The target was the ubiquitin-like protein NEDD8: MLIKVKTLTGKEIEIDIEPTDKVERIKERVEEKEGIPPQQQRLIYSGKQMNDEKTAADYKIQGGSVLHLVLALRGGVARP

The starting binder was a nanobody, numbered sequentially along its chain: EVQLVESGGGLVQAGGSLRLSCVASGITIRNHAMAWYRQPPGNERDWVATILGGETFIADSVKGRFTVSRDNAKNTLYLQMNSLEPEDTATYYCWDINELIWGQGTLVTVSS

Predicted complex (target, then binder):
């Protein structure tokens, strides 16, 4: 299914995913198109930041869904 | 140093209202993706609300009762909580998605 990934600057890309794809796999698809390492990516769907270990189906993502891409400013892991 | 500091929590009766504030220092949050999470006693942190790109998103469990907003002049994120219920009792955390920084939390207790 085709979905859109939108940045805060308004850029949109289209990627093809399956409902069984984990979020980490979706980030790899974004890397293929944009060259952004998955570690620097934060994906948000319907306002909720997505967990790498969950699937597109877990978030009820459908064809034509819009994900928001936010870039990690420091390229690192969240601090407690 | 980048910090997020929450305030406005406290004890409130069921049906009451509170407004939480999250003041940022060391960064400007105007164009950041910002969120509120809450952790009920003995439970995991749950997503509450997000503001990004001029859009706001509210969790279904609090939709219609809570709103999120930002005052750029004060570098402050807000959570307005209306019609509070005992199940809203939790520590509320501010989260800057761009910076990967949590606040320290503010406790909200809703009594029946």
């Amino acid at each position: 299914m085709l979905i859109k990934v939108k940045t805060l600057t308004g850029k949109e890309i289209e990627i093809d995913i399956e409902p069984t794809d984990k979020v980490e796999r979706i980030k790899e698809r974004v890397e293929e198109k944009e060259g952004i390492p998955p570690q620097q990516q934060r994906l948000i769907y319907s306002g909720k930041q997505m967990n790498d270990e969950k699937t597109a189906a877990d978030y009820k993502i459908q064809g034509g869904s819009v994900l928001h891409l936010v870039l990690a400013l420091r390229g690192g892991v969240a601090r407690p | 140093e980048v910090q997020l500091v929450e305030s406005g929590g406290g004890l409130v009766q069921a049906g009451g209202s509170l407004r939480l504030s999250c003041v940022a220092s060391g960064i400007t949050i105007r164009n950041h993706a910002m969120a509120w999470y809450r952790q009920p006693p003995g439970n995991e942190r749950d997503w509450v609300a997000t503001i990004l790109g001029g859009e706001t998103f509210i969790a279904d469990s609090v939709k219609g009762r809570f709103t999120v907003s930002r005052d750029n002049a004060k570098n402050t994120l807000y959570l307005q909580m209306n019609s509070l219920e005992p199940e809203d009792t939790a520590t509320y955390y501010c989260w800057d998605i761009n910076e990967l920084i949590w606040g320290q939390g503010t406790l909200v207790t809703v009594s029946s």

The site centred on NEDD8's hydrophobic strand residues I44, H68 and V70 and neighbouring L8, flanked by R42, the S46–K48 turn and the C-terminal tail. The nanobody's CDR2 and framework W47 covered the H68 side and the turn, while A33 in CDR1 lay against V70. CDR3 reached across R42, I44 and V70 to the tail at L73. All structures and binding outcomes described here were computed, and none was measured.

With the starting design as the current lead, the nanobody variant A33G+L52F+L100Y had a much lower predicted affinity. It yielded no reliable complex. Glycine removed the methyl group facing target V70, while aromatic rings replaced the leucines against L8, I44 and H68 (position 52) and R42 (position 100). Lost packing or crowding could have been responsible.

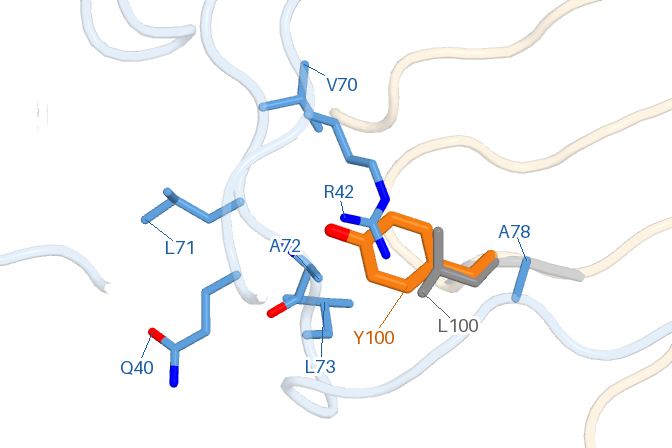
L100Y is overlaid on the lead's pose near target R42, V70 and L73, with the old side chain gray, the new one orange and target residues blue. In every panel, a dashed line is a polar contact in that particular model; the description keeps to bonds found in a majority of the models.

H32W+L52T came out far behind in the prediction, without a dependable binding mode. Binder H32 had only grazed target L73, whereas L52 sat on the hydrophobic patch. A smaller, polar threonine may have covered that patch poorly, although the bulky tryptophan could also have interfered.

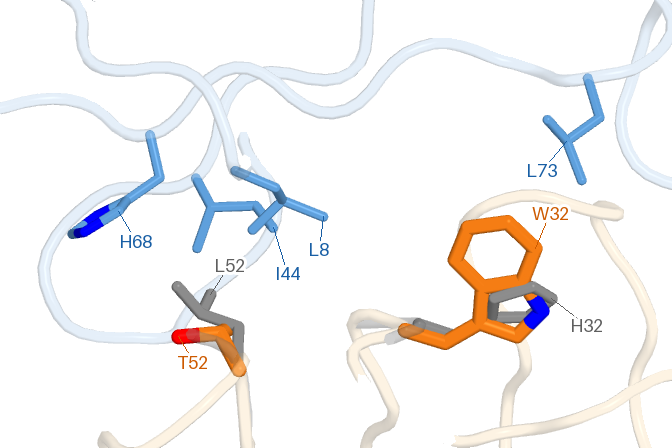
L52T and H32W are overlaid on the lead's pose beside target L8, I44, H68 and L73.

F57Y was predicted to weaken binding. Binder F57 had rested against target S46 and G47, and adding a single hydroxyl left the complex uncertain. The contacts did not explain this sensitivity.

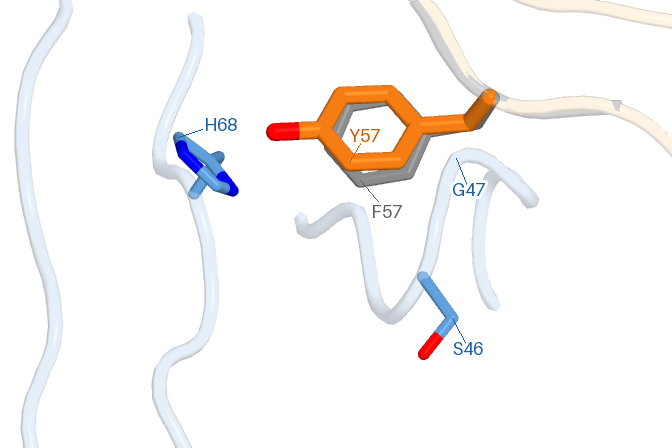
F57Y is overlaid on the lead's pose next to target S46, G47 and H68.

T50L+N98Y+E99W was expected to hurt badly. Leucine lacked the hydroxyl with which binder T50 could hydrogen-bond to the target G47 backbone, and large rings replaced N98 and E99, which had lain along L73. No trustworthy complex emerged to separate these effects.

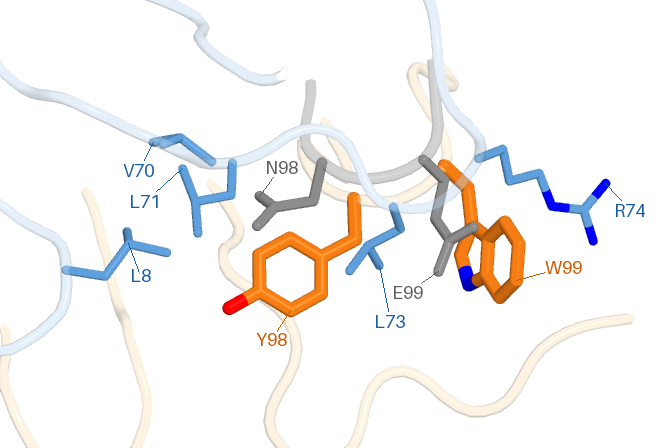
N98Y and E99W are shown with target L8, V70, L73 and R74.

Predicted affinity was also far lower for G53R+F57H, whose placement remained unresolved. Binder G53 had been at the fringe of target L8, where a long, charged arginine may have fitted poorly. Histidine offered the S46–G47 turn a smaller, more polar ring than phenylalanine.

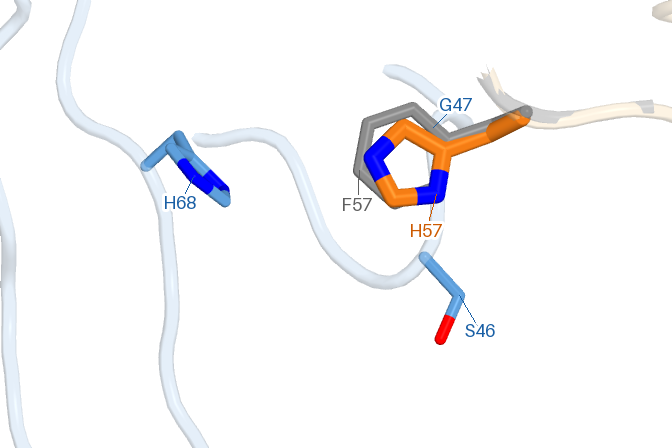
F57H is overlaid on the lead's pose near target S46, G47 and H68.

L52I left predicted affinity essentially unchanged and was not retained. Isoleucine kept leucine's contacts with target I44 and H68 but not L8. Elsewhere, binder F57 reached H68, and N98 stopped packing against L73. Position 52 appeared to accept either aliphatic isomer.

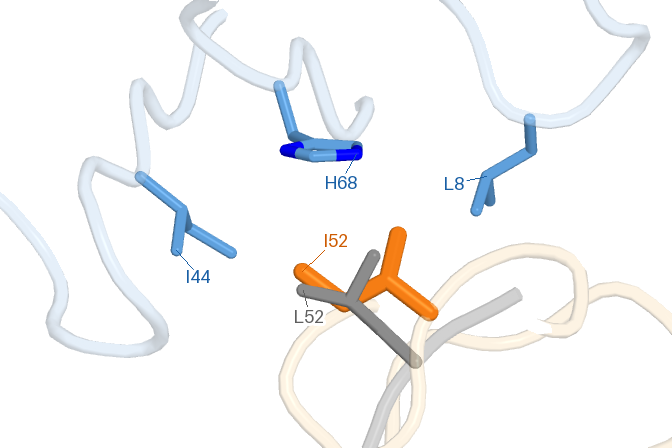
L52I is shown against target L8, I44 and H68.

A33I+I97T was predicted to weaken binding sharply, and no convincing complex formed. Isoleucine added bulk where binder A33 already touched target V70, while threonine reduced the nonpolar surface that I97 had presented to R42 and I44. Either could have disturbed the centre of the interface.

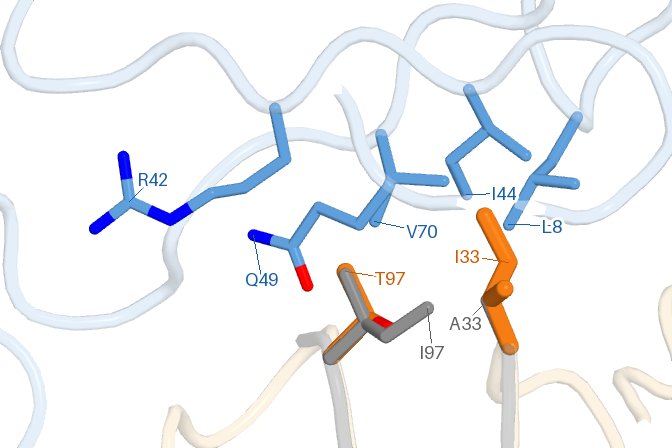
I97T and A33I are overlaid on the lead's pose near target R42, I44 and V70.

T50G+L100Y fell far behind in the prediction and could not be placed reliably. Glycine removed the side chain that had packed on and hydrogen-bonded to target G47. Tyrosine again put a ring beside R42, possibly more bulk than that position could hold.

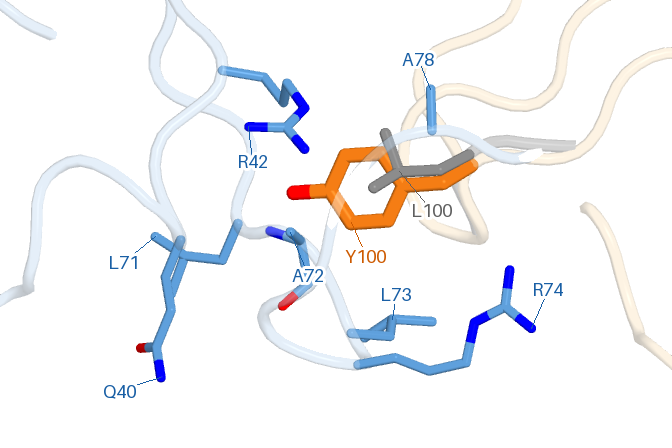
L100Y is overlaid on the lead's pose among target Q40, R42, L73 and R74.

For T50I+I97D+E99V, predicted affinity was much lower, with no settled binding mode. The variant gave up the hydroxyl facing target G47 and the glutamate beside L73. Aspartate at 97 might have paired with R42, but it also brought a charge up to hydrophobic I44, a potentially costly burial.

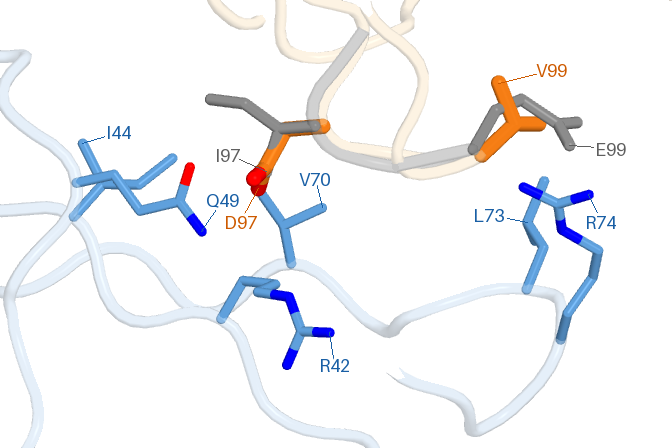
I97D and E99V are overlaid on the lead's pose near target R42, I44, L73 and R74.

H32F+N98Y+L100Y was likewise expected to hurt severely and gave no credible complex. Binder H32 and N98 had bordered target L73, and L100 had met R42. The larger rings may have displaced the tail, to which N98 had been joined by a hydrogen bond between backbones.

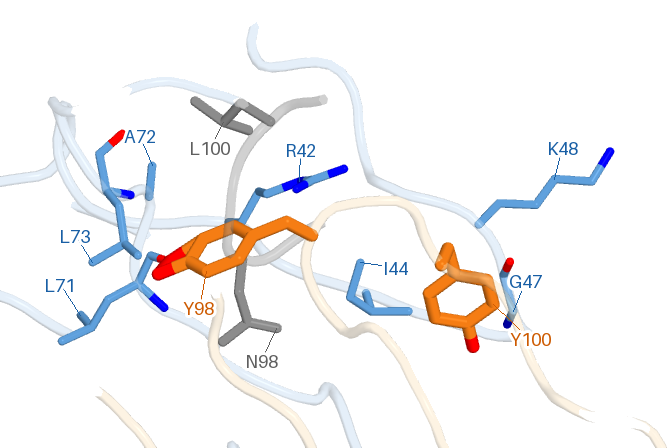
N98Y and L100Y are shown with target R42, I44, L71 and L73.

L52I+N98M came out ahead in the prediction and became the current lead. Methionine preserved asparagine's packing on target V70 and L73 and its backbone bond to L73, and additionally reached L8. Binder I52 now touched L8, H68 and V70 rather than I44, and F57 met H68. Because L52I alone had been neutral, the gain probably came from N98M, whose flexible, nonpolar side chain suited this hydrophobic surface.

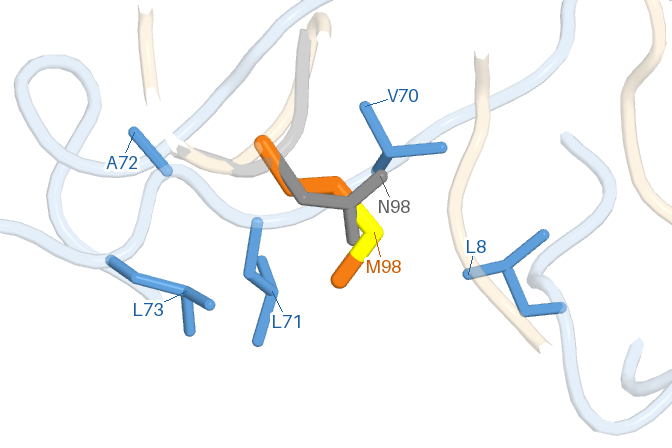
N98M is shown beside target L8, V70 and L73.

Added to this lead, E99P+L100I was predicted to weaken binding greatly. Proline still touched target L73, and isoleucine kept R42 while reaching V77 and A78, although binder I52 lost V70. The contacts accounted poorly for so large a drop. Proline may have strained CDR3 or removed a useful negative charge near target R74.

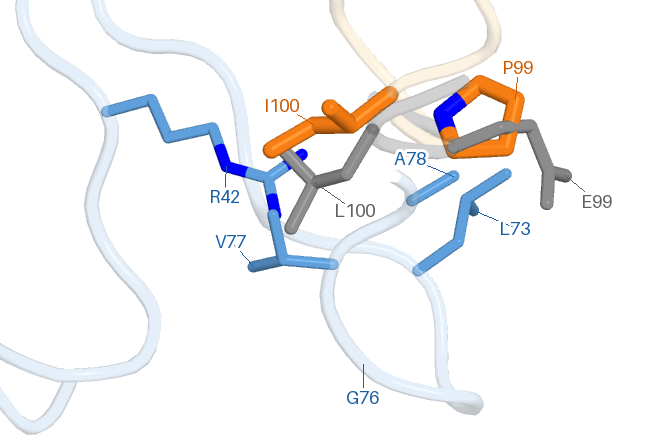
L100I and E99P are shown with target R42, L73, V77 and A78.

Predicted affinity was higher for F57Y+I97M+L100S, which became the current lead. Binder Y57 retained its packing and hydrogen-bonded to target H68, while E55 lost its bond to that residue. M97 stayed on I44, reached Q49 and bonded to R42 through its backbone. S100 replaced leucine's packing on R42 with a hydrogen bond.

These polar contacts plausibly suited the arginine, but no mutation could be credited individually. F57Y alone had been unfavourable in the starting design, so its effect either depended on context or was outweighed here.

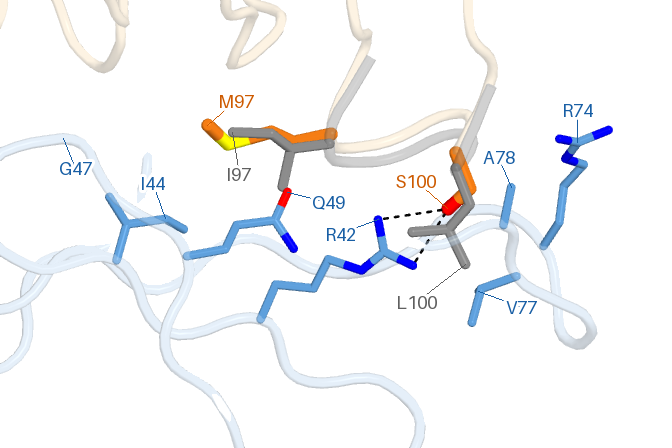
I97M and L100S are shown near target R42, I44 and Q49.

T50S+Y57W+W95Y came out behind in the prediction. Serine preserved the interactions with target G47, while tryptophan at 57 kept the packing but lost the H68 hydrogen bond. Binder W95 had bonded to Q49 and supported A78, R79 and P80, whereas tyrosine merely brushed R42. Binder Y37 and W102 also lost P80, and A33 lost V70. A loosened hold on the tail was one likely contributor.

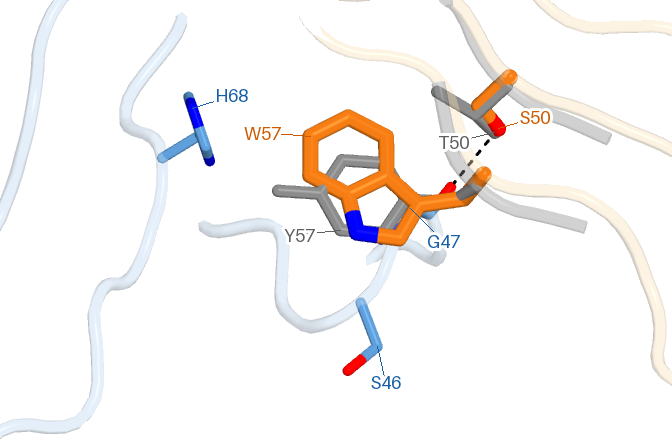
Y57W and T50S are shown against target S46, G47 and H68.

S100N was expected to hurt. Asparagine still hydrogen-bonded to target R42, and binder E55 regained its bond to H68, but W95 lost Q49, A78 and R79. The larger side chain may have shifted the tail away from W95, suggesting that size mattered at position 100 as well as hydrogen bonding.

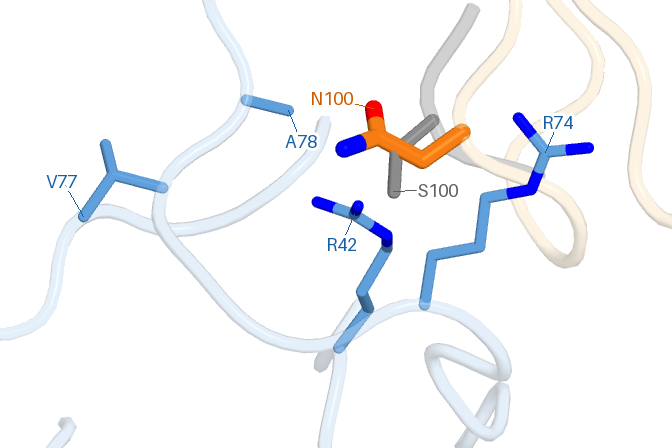
S100N is shown with target R42, R74, V77 and A78.

I52L+G53F+S100N had a much lower predicted affinity. Leucine touched target I44 and H68 as isoleucine had, and phenylalanine added packing on T7, L8 and H68. However, hydrogen bonds were lost between binder position 100 and R42, Y57 and H68, and W95 and Q49, and Y37 left P80. S100N had already been unfavourable alone, and the new ring may have further shifted the binder.

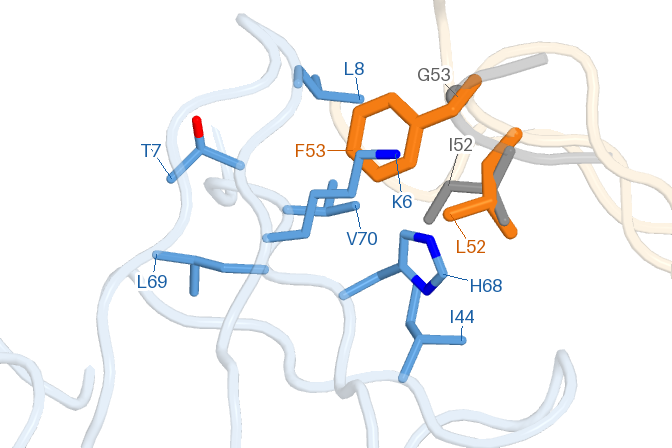
I52L and G53F are shown near target T7, L8, I44 and H68.

I101M made no appreciable difference to predicted binding and was not kept. Neither side chain at this CDR3 position made a consistent contact with NEDD8.

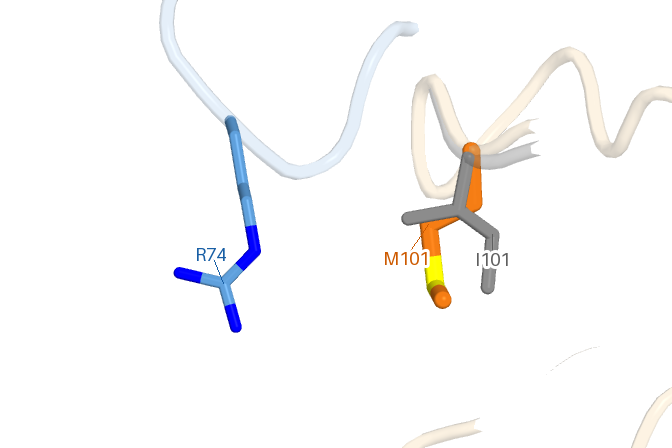
I101M is shown with target R74.

T50L+Y57W+S100E was predicted to weaken binding drastically, leaving no reliable complex. It replaced the hydroxyl-bearing residues that had bonded to target G47, H68 and R42. Glutamate complemented R42 in charge but may have been too long, consistent with the result for asparagine.

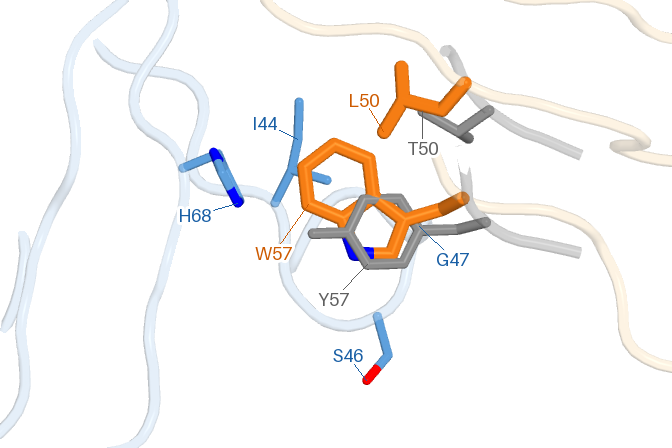
Y57W and T50L are overlaid or modelled near target I44, S46, G47 and H68.

R30S was predicted to strengthen binding and became the current lead. Neither residue at this CDR1 position contacted NEDD8 consistently, and the variant lost binder A33's packing on V70 and W95's bond to Q49. The contacts therefore did not explain the gain. Removing a positive charge may have eased the approach to an arginine-rich site, or altered CDR1's conformation.

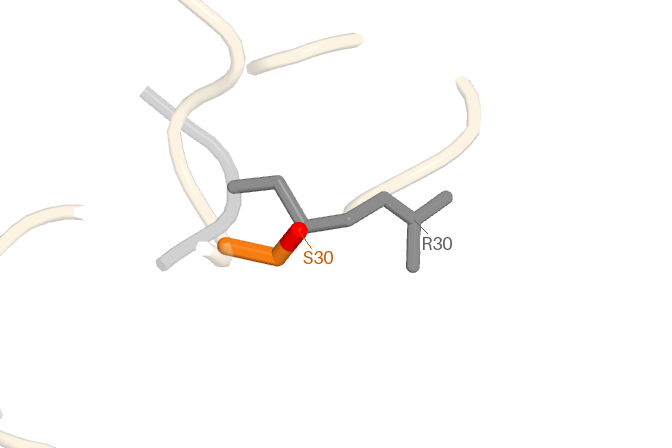
R30S is shown with no target residue close enough to be drawn.

The best design carried R30S+L52I+F57Y+I97M+N98M+L100S and came out far ahead of the start in the prediction, with a confidently modelled interface: EVQLVESGGGLVQAGGSLRLSCVASGITISNHAMAWYRQPPGNERDWVATIIGGETYIADSVKGRFTVSRDNAKNTLYLQMNSLEPEDTATYYCWDMMESIWGQGTLVTVSS

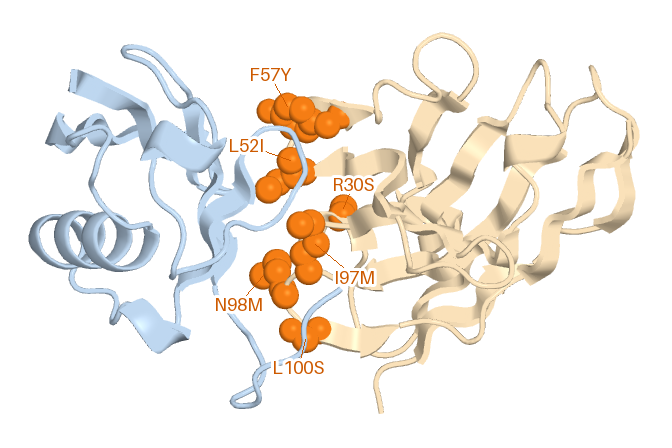
The whole final complex is shown with NEDD8 in pale blue, the nanobody in pale orange and the mutated side chains as orange spheres.

Overall, the predictions favoured aliphatic side chains over NEDD8's L8, I44, H68 and V70: isoleucine or leucine at binder position 52 and methionine at 97 and 98, with backbone hydrogen bonds from 97 to R42 and from 98 to L73. Around this core, the best model used hydroxyl groups, with T50 bonding to the G47 backbone, Y57 to H68 and a small S100 to R42. Binder W47 covered G47 and K48, while W95, Y37 and W102 held the end of the tail. E55 and E99 formed salt bridges with target K6 and R74, and serine was preferred to arginine at binder position 30.

The predictions argued against enlarging S100, even to asparagine. They also disfavoured variants with aromatic rings at 52, 53 or 98–100, polar residues at 52 or 97, proline at 99, no hydroxyl at 50 or a smaller ring at 95. Those substitutions were tested only in combination, so their individual costs remained uncertain.